# Residue Replacements in a Minibinder Against a Metal-Sensitive Transcriptional Regulator

The binder covered a largely helical surface of the target, a metal-sensitive transcriptional regulator from Microbacteriaceae. This surface combined a greasy groove with a polar rim: leucines, valines and alanines lined the middle, while charged side chains and exposed backbone lay around them. Regulators of this kind generally change their hold on DNA when they bind metal.

Target sequence: MNESTETETAPHQHGYISNKDGYRKRLRRIEGQARGLQGMVTDEKYCIDILTQISAMTNALQSVALGLLDDHLNHCVVDAAAAGGEEADLKMREASAAIARLVRS

Starting binder sequence: MKKSDKRLVEFIDVNTDDIIEHVKRRKHIPKPILDFLENFTKFMLRIIKEIKKKHPTKETRKLLKQTKKLLKLVKKKRKKQ

Computed backbone of the complex, before any changes:
Amino acid sequence: MNESTETETAPHQHGYISNKDGYRKRLRRIEGQARGLQGMVTDEKYCIDILTQISAMTNALQSVALGLLDDHLNHCVVDAAAAGGEEADLKMREASAAIARLVRS
Amino acid sequence: MKKSDKRLVEFIDVNTDDIIEHVKRRKHIPKPILDFLENFTKFMLRIIKEIKKKHPTKETRKLLKQTKKLLKLVKKKRKKQ
């Protein structure tokens, strides 16, 4: 590895930042939406506008949850299938149950 | 067929059947769920393509066809909504 190269810092930043930093930024935006809802209630805003904001926030949270699940599935299911055994079987059944729950929600 | 491949085939079979059934029955599926289902189906499709390449059996061919059907169904559902 070349000690003078900036490339060493770039590879870790790209993958790490895309996963963790993106989720954190989306959650911070949702935090702001929740504060906005508090203000709307305080200001006695029109009920339908409050319901619309709640729906937007619910969808944003669902998107974060589904992104986390997608990341988990991409990293975990193939490894569990290869490992085998009771723990791996449990992980695969848990993944299937999470997907089933999601589809039914 | 390796045990790991058999586990993946069963995983894909169970999830593909379940998702097809629910996508057909629901009138409306929220966009985040449609996005997830498309990505997950593509993940399953990649796996079954590799397994079928190693083991071109009636079972793996059928599962590949079913998984492709699921991808089409998810895309069709998005357009209808």

The first two helices of the 81-residue minibinder made the contacts. On helix 1, binder F11 lay against target V77, M92, A95 and S96, and binder L8 against A81. Binder R7 paired with target D89 and hydrogen-bonded to the backbone of A81, binder N15 hydrogen-bonded to S96, and binder D18 paired with R104. On helix 2, binder F36, F40 and F43 filled the groove along target L66, L69, L73, N74, V78, I99 and L102. Structures and binding outcomes alike were computed, and nothing here was measured.

Each replacement was made in the template, meaning the best design so far, and compared with it.

## 1. Step 1: F36→L

The grip of the F36→L variant on the target was predicted to loosen, by a large margin, so the starting design remained the template. Binder F36, on helix 2, had touched target L66, L69, D70, L73 and L102. With leucine there, the model no longer settled on a reliable placement for the binder. Leucine is also hydrophobic but smaller and not aromatic, so the likely cause was poorer filling of this broad greasy site.

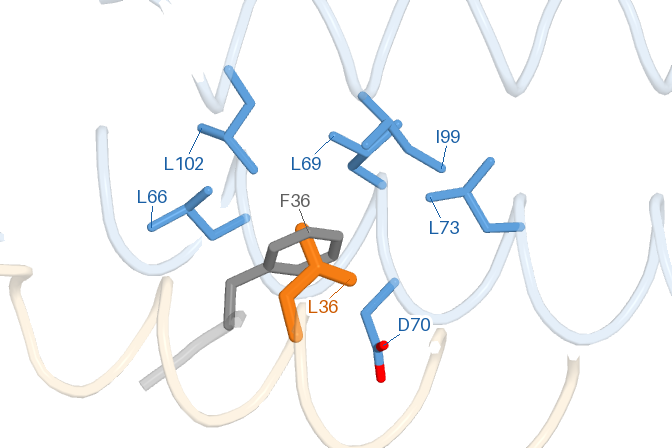
Close-up of F36→L, with the old side chain in gray, the new one in orange and target residues L66, L69, D70, L73, I99 and L102 in blue. In every panel, a dashed line is a polar contact in that particular model; a bond that most other predictions lack is treated as absent in the text.

## 2. Step 2: F36→I and F40→L

The binder with F36→I and F40→L was predicted to bind the target far less avidly than the template, which was kept. Both positions are on binder helix 2. F36 had its wide contact with the leucines and D70, while F40 had rested on target L73 and I99. Neither new side chain could be assigned dependable contacts. Two aromatic rings had given way to smaller aliphatic groups, which probably left the groove underfilled, but the pair was tried together and the cost cannot be divided between them.

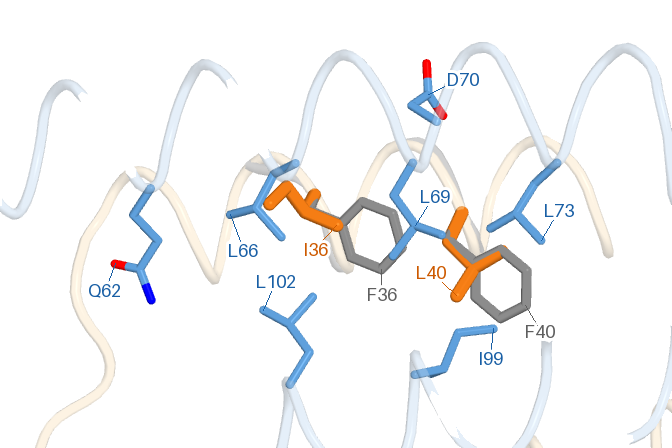
Close-up of F36→I and F40→L, laid onto the earlier design's pose, with target residues Q62, L66, L69, D70, L73, I99 and L102.

## 3. Step 3: F43→I

After F43→I, the binder was expected to show a large loss in affinity relative to the template, which stayed unchanged. Binder F43, further along helix 2, had lain against target N74 and V78. The isoleucine variant had no trustworthy modelled position on the target. Isoleucine keeps the hydrophobic character but not the ring, so size and aromaticity, rather than greasiness alone, appeared to matter here.

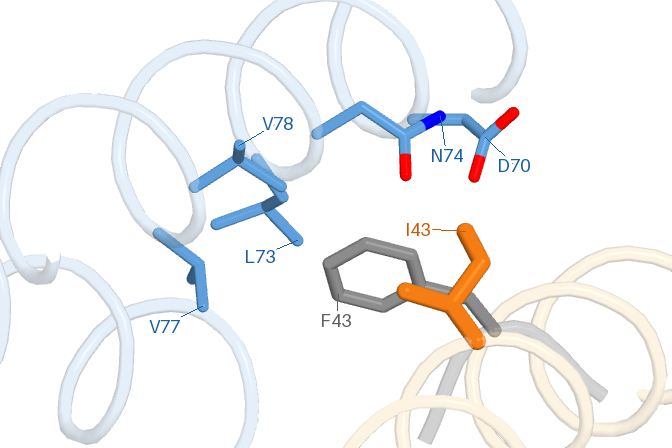
Close-up of F43→I, with target residues D70, L73, N74, V77 and V78.

## 4. Step 4: D18→T

Looked at D18→T next; the predicted call was that it enhances binding, and the variant became the new template. Binder D18, on helix 1, had formed a salt bridge with target R104. Threonine gave that up and rested on target A100 instead, while binder L37 on helix 2 gained contact with V103. A plausible reading is that a small, uncharged side chain suited the alanine well enough to outweigh the lost charge pair.

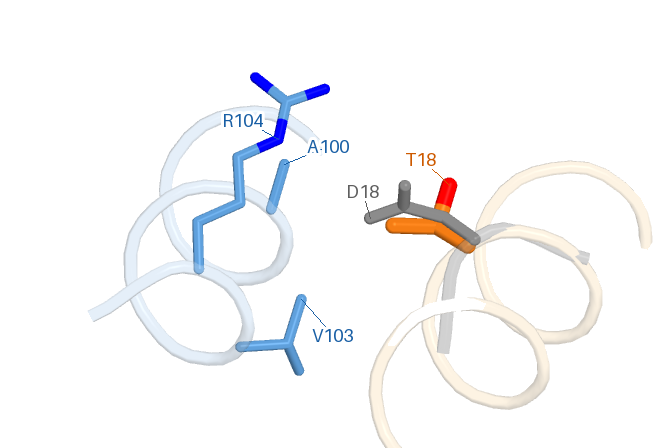
Close-up of D18→T, with target residues A100, V103 and R104.

## 5. Step 5: P32→N and I33→K

The grip of the variant with P32→N and I33→K was predicted to tighten, and this design became the template. Both residues are at the start of binder helix 2. P32 had only skimmed target N59, Q62, S63 and L66; N32 hydrogen-bonded to S63 and lay against L66. I33 had touched L102, whereas K33 hydrogen-bonded to the backbone of L102 and S105.

Elsewhere, binder R7 regained its salt bridge with D89 and binder H22 bonded to the backbone of V103, though binder R26 lost its bond to the backbone of S105. The gain probably reflected polar side chains meeting polar partners at the rim. The two replacements were never separated, so neither can claim the credit.

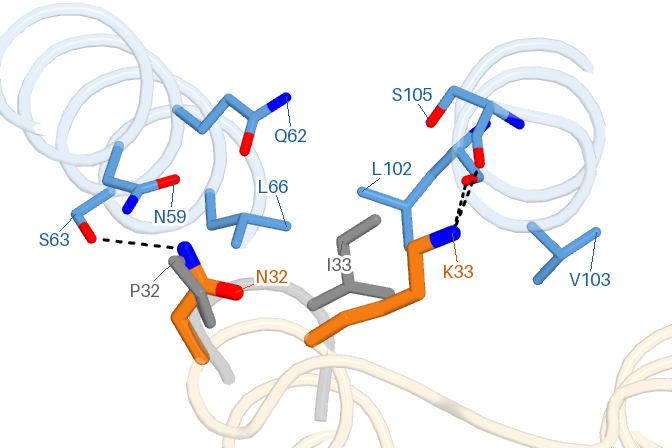
Close-up of P32→N and I33→K, with target residues N59, Q62, S63, L66, L102, V103 and S105.

## 6. Step 6: R78→M

The binder with R78→M was predicted to bind the target about as avidly as the template, which was retained. Position 78 is on binder helix 3, away from the interface, and neither arginine nor methionine had a steady contact with the target. Binder R26 picked up a hydrogen bond to the backbone of target R104, without a predicted benefit. The distance from the target probably explains the indifference.

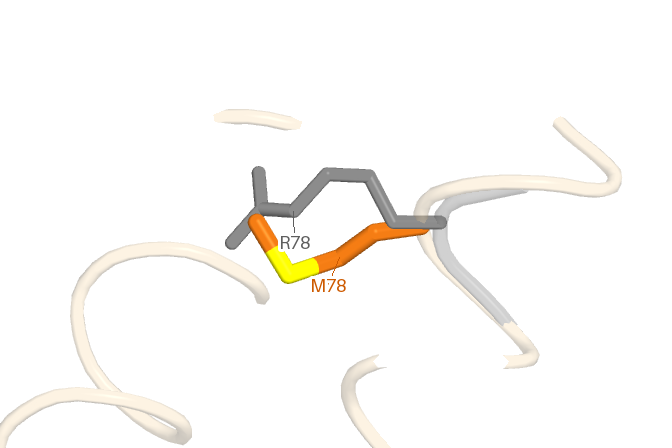
Close-up of R78→M, where no target residue is close enough to be drawn.

## 7. Step 7: F11→L and F43→I

After F11→L and F43→I, the binder was expected to show a large loss in affinity, and the template did not change. Binder F11 on helix 1 had touched target V77, M92 and A95; binder F43 on helix 2 had touched L73, N74 and V78. With both rings gone, the model gave no reliable placement. F43→I had been just as damaging by itself in an earlier template, so it may account for much of the loss, and the share due to F11→L remains unknown.

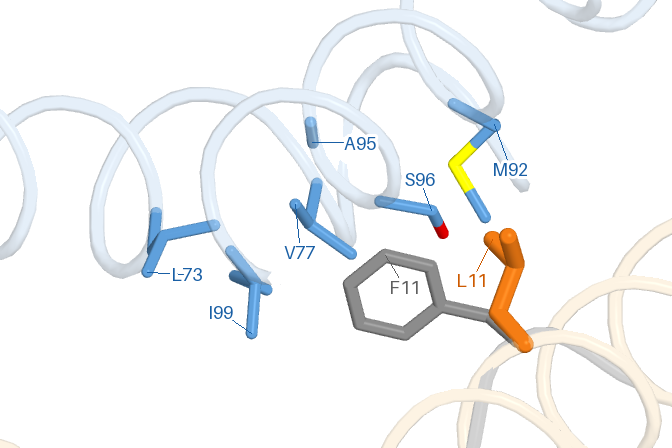
Close-up of F11→L, laid onto the earlier design's pose, with target residues L73, V77, M92, A95, S96 and I99.

## 8. Step 8: N39→R

Looked at N39→R; the predicted call was that it does essentially nothing to binding, and the template was kept. Binder N39, on helix 2, had made only marginal contact with target D70. Arginine formed a salt bridge with that aspartate, as its positive charge would allow. The contacts do not show why this added pairing brought no predicted gain.

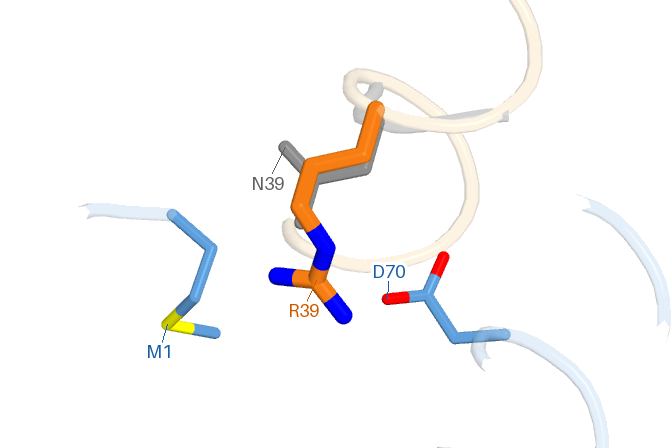
Close-up of N39→R, with target residues M1 and D70.

## 9. Step 9: R7→Q and F36→T

The grip of the variant with R7→Q and F36→T was predicted to loosen greatly, leaving the template in place. On binder helix 1, R7 had paired with target D89, hydrogen-bonded to the backbone of A81 and touched A81 and G84; Q7 kept only a hydrogen bond to the backbone of G85. On helix 2, F36 had spanned L66, L69, D70, L73 and L102, while T36 just grazed L66 and L102.

New contacts from binder L8, N15 and L37 did not compensate. A small polar threonine was probably a poor substitute for an aromatic ring among leucines, but the two losses came together and cannot be weighed separately.

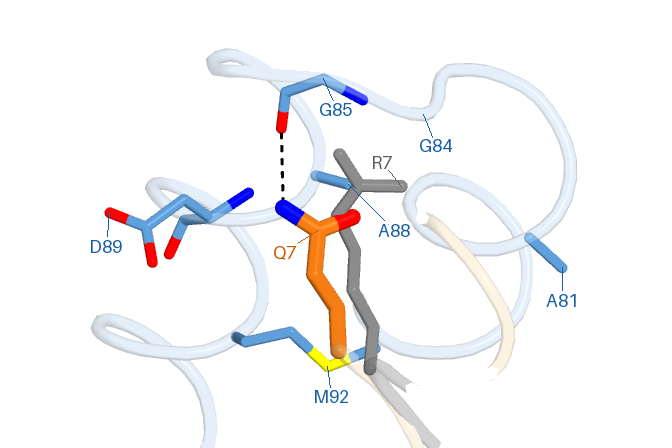
Close-up of R7→Q, with target residues A81, G84, G85, A88, D89 and M92.

## 10. Step 10: N15→G

The binder with N15→G was predicted to bind the target less avidly than the template, which therefore stood. Binder N15, on helix 1, had both touched target S96 and hydrogen-bonded to it. Glycine had no steady contact there. Binder R7 reached A88 and F11 reached I99, yet the prediction still fell. Glycine has no side chain with which to replace the lost polar contact, and that was the likely reason.

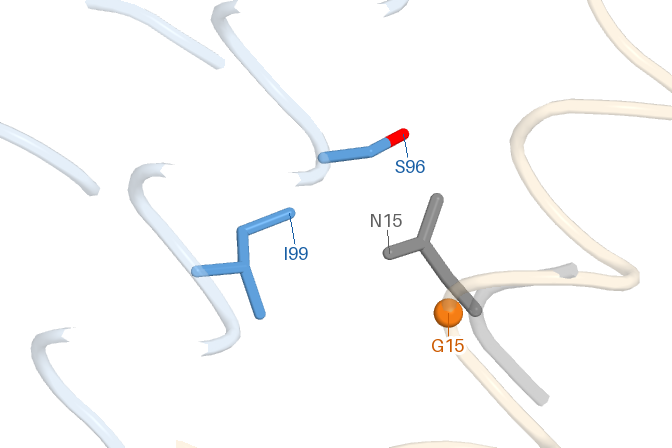
Close-up of N15→G, with target residues S96 and I99.

## 11. Step 11: R7→K

After R7→K, the binder was expected to show near parity in affinity with the template, which was carried on. Lysine at this helix 1 position kept the salt bridge with target D89 and the contact with A81, but lost the hydrogen bond to the backbone of A81 and the contact with G84. Binder S4 gained contact with A81. The retained positive charge probably preserved most of what this position contributed.

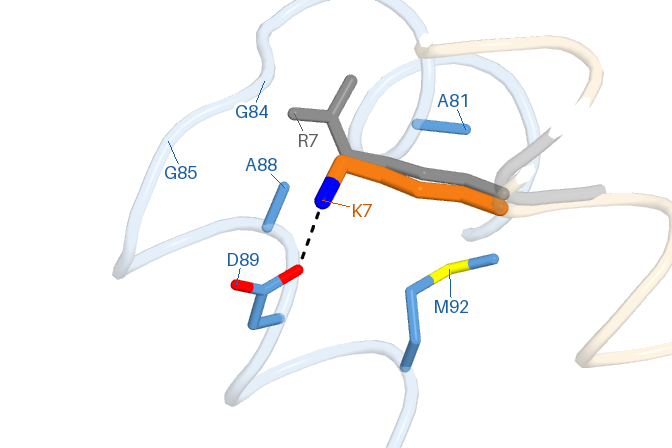
Close-up of R7→K, with target residues A81, G84, G85, A88, D89 and M92.

## 12. Step 12: N15→R and F43→V

Looked at N15→R with F43→V; the predicted call was that the pair strongly reduces binding, and the template was unchanged. Binder N15 had held target S96 from helix 1, and binder F43 had covered L73, N74 and V78 from helix 2. The model could not place the variant with confidence. Valine is smaller than phenylalanine and lacks its ring, which may have mattered as it seemed to for isoleucine. The effect of N15→R was not isolated.

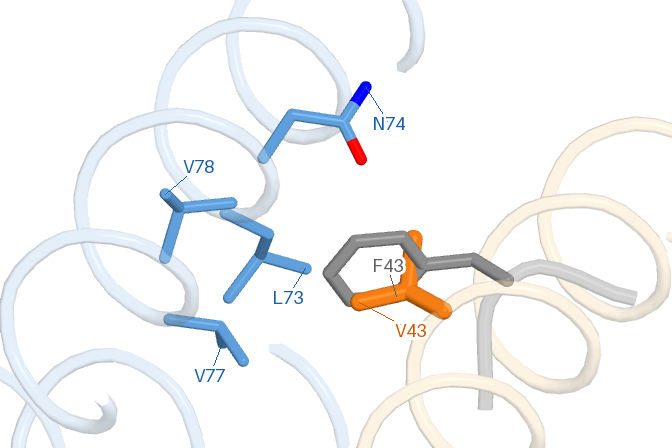
Close-up of F43→V, with target residues L73, N74, V77 and V78.

## 13. Step 13: L37→M

The grip of the L37→M variant was predicted to tighten, and it was adopted as the template. Binder L37, on helix 2, had made slight contact with target L102 and V103; M37 settled firmly against V103. On helix 1, binder S4 gained A82, R7 gained A88 and F11 gained I99, while F43 on helix 2 lost V78. Methionine's longer hydrophobic side chain probably met the valine more fully.

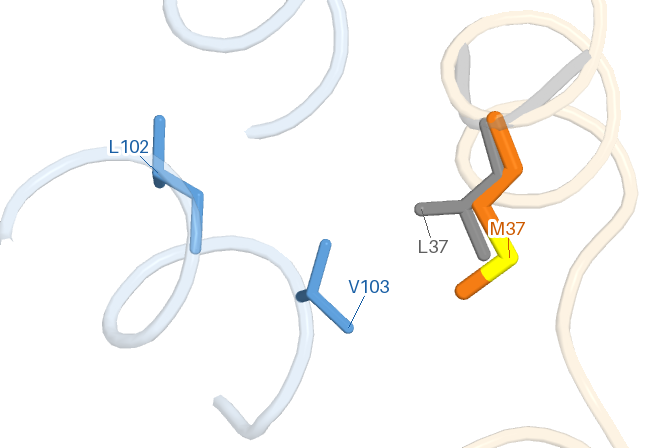
Close-up of L37→M, with target residues L102 and V103.

## 14. Step 14: S4→A

The binder with S4→A was predicted to bind about as avidly as the template, which was kept. Binder S4, near the start of helix 1, had rested against target A82; alanine made only faint contact with A81 and A82. Binder F43 also lost its contact with V77. Serine had formed no hydrogen bond to the target, so removing its hydroxyl probably cost little.

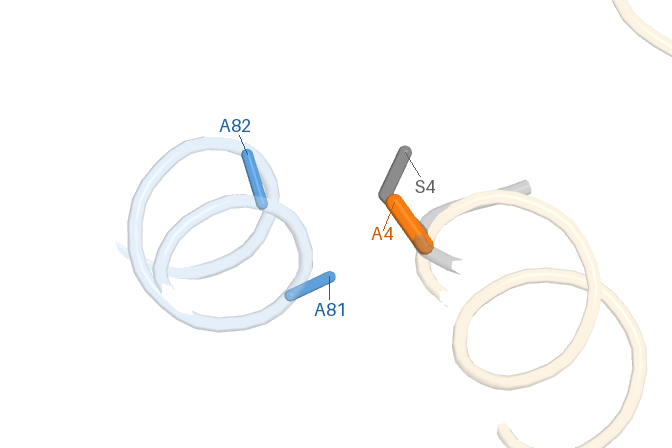
Close-up of S4→A, with target residues A81 and A82.

## 15. Step 15: E21→D

After E21→D, the binder was expected to show approximate parity in affinity with the template, which remained. Binder E21, on helix 1, had come only marginally near target R104, and the shorter aspartate had no steady contact. Since glutamate had formed no salt bridge, there was probably little to lose.

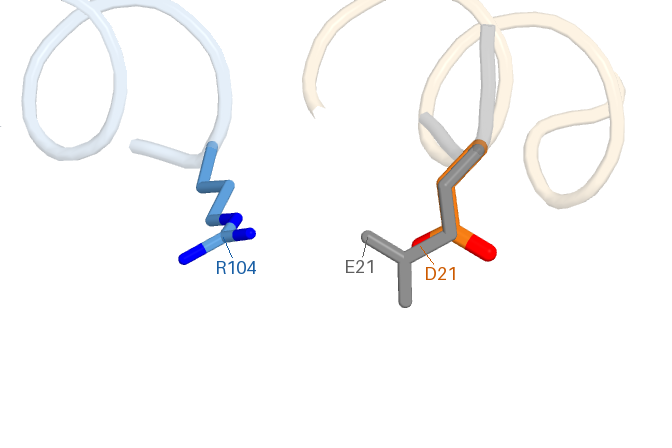
Close-up of E21→D, with target residue R104.

## 16. Step 16: K6→R

Looked at K6→R; the predicted call was that it makes no real difference to binding, so the template carried over. Position 6 is on binder helix 1, and neither lysine nor arginine had a steady contact with the target. Both are positively charged, and swapping one for the other away from the interface probably changed little.

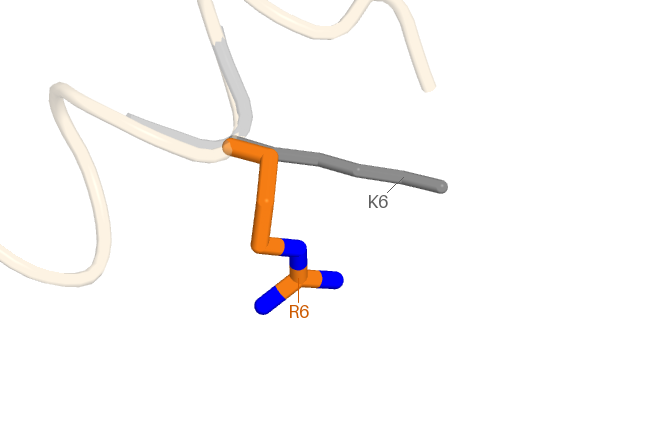
Close-up of K6→R, where no target residue is close enough to be drawn.

## 17. Step 17: F11→Y

The grip of the F11→Y variant was predicted to loosen greatly, and the template was retained. Binder F11, on helix 1, had touched target V77, M92, A95 and I99. Tyrosine kept the first three but lost I99. Binder S4 and R7 lost their contacts with A82 and A88, and F43 exchanged L73 for V78. Tyrosine keeps the ring but adds a polar hydroxyl, which probably sat poorly in such hydrophobic surroundings.

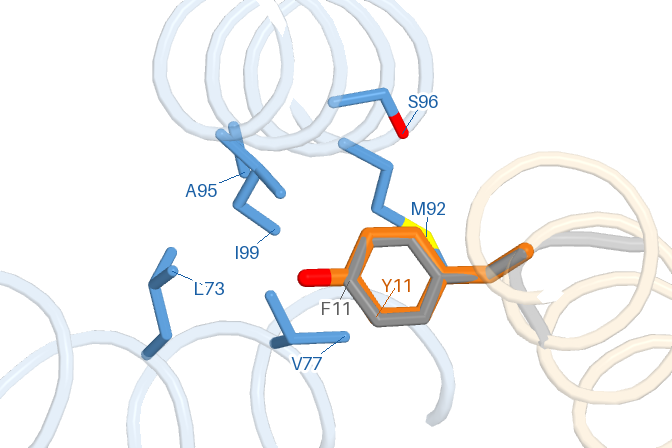
Close-up of F11→Y, with target residues L73, V77, M92, A95, S96 and I99.

## 18. Step 18: S4→A and P30→Q

The binder with S4→A and P30→Q was predicted to bind far less avidly than the template, which was left as it was. Binder S4 had touched target A82, while P30, in the loop between helices 1 and 2, had no steady target contact. The variant lost any well-defined modelled placement. S4→A alone had been neutral in this same template, so suspicion falls on P30→Q or on the combination. The contacts do not explain the size of the drop.

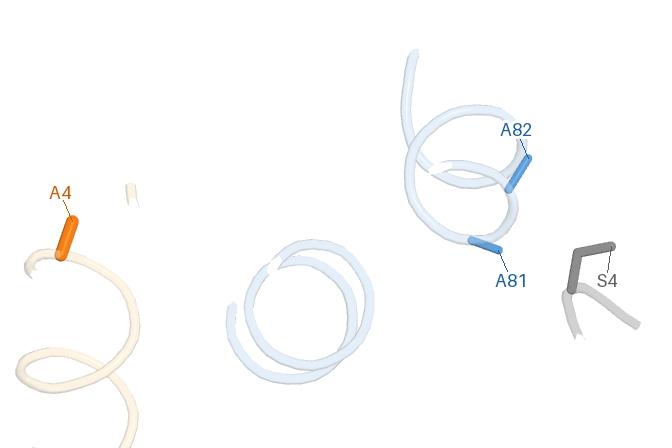
Close-up of S4→A, laid onto the earlier design's pose, with target residues A81 and A82.

## 19. Step 19: L8→E

After L8→E, the binder was expected to show a loss in affinity relative to the template, which was not replaced. Binder L8, on helix 1, had lain against target A81, and glutamate still did. However, binder R7 lost its hydrogen bond to the backbone of A81, S4 lost A82 and F43 lost V77. A negative charge in place of a greasy side chain probably suited this alanine-rich patch poorly.

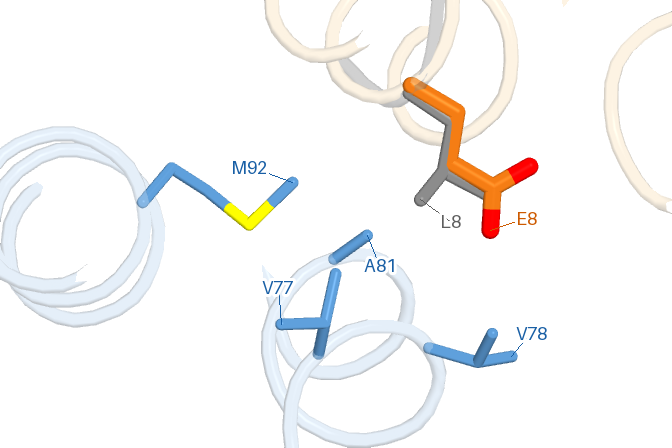
Close-up of L8→E, with target residues V77, V78, A81 and M92.

## The best design

The best design was the template from step 13, which carried D18→T, P32→N, I33→K and L37→M. It was predicted to bind far better than the starting design, with a confidently modelled interface.

Best binder sequence: MKKSDKRLVEFIDVNTDTIIEHVKRRKHIPKNKLDFMENFTKFMLRIIKEIKKKHPTKETRKLLKQTKKLLKLVKKKRKKQ

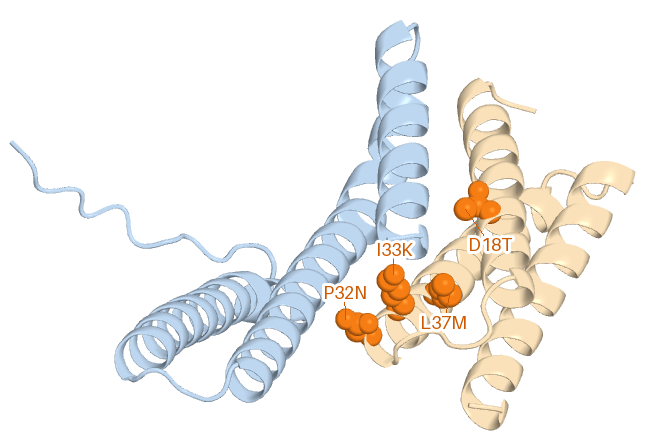
The whole final complex, with the target in pale blue, the binder in pale orange and the side chains that differ from the start as orange spheres.

## What this target wants from a binder

The predictions favored a binder that fills the target's hydrophobic groove with phenylalanine. Binder F36 served the L66, L69 and L73 region, and leucine alone there was very costly. F43 served L73, N74 and V77, and isoleucine alone was equally poor. F11 served V77, M92, A95 and I99, where even tyrosine failed. F40, against L73 and I99, is best kept too, though it was changed only alongside F36. Smaller aliphatic side chains at these sites are best avoided.

Around the groove, the predictions favored specific polar partners. Position 7 needs a positive charge facing target D89, since lysine served about as well as arginine. Position 15 favors asparagine to hold S96 over glycine. N32 and K33 improved the prediction as a pair, reaching S63 and the backbone near the target's C-terminal end.

Smaller uncharged or hydrophobic contacts completed the picture: threonine over aspartate beside A100, methionine over leucine beside V103, and leucine over glutamate beside A81. A new charge pair is no guarantee of improvement, as N39→R showed, and a salt bridge can be worth giving up, as D18→T showed. Replacements at positions 6 and 78, away from the target, changed little, but the loop at P30 deserves caution even without direct contact.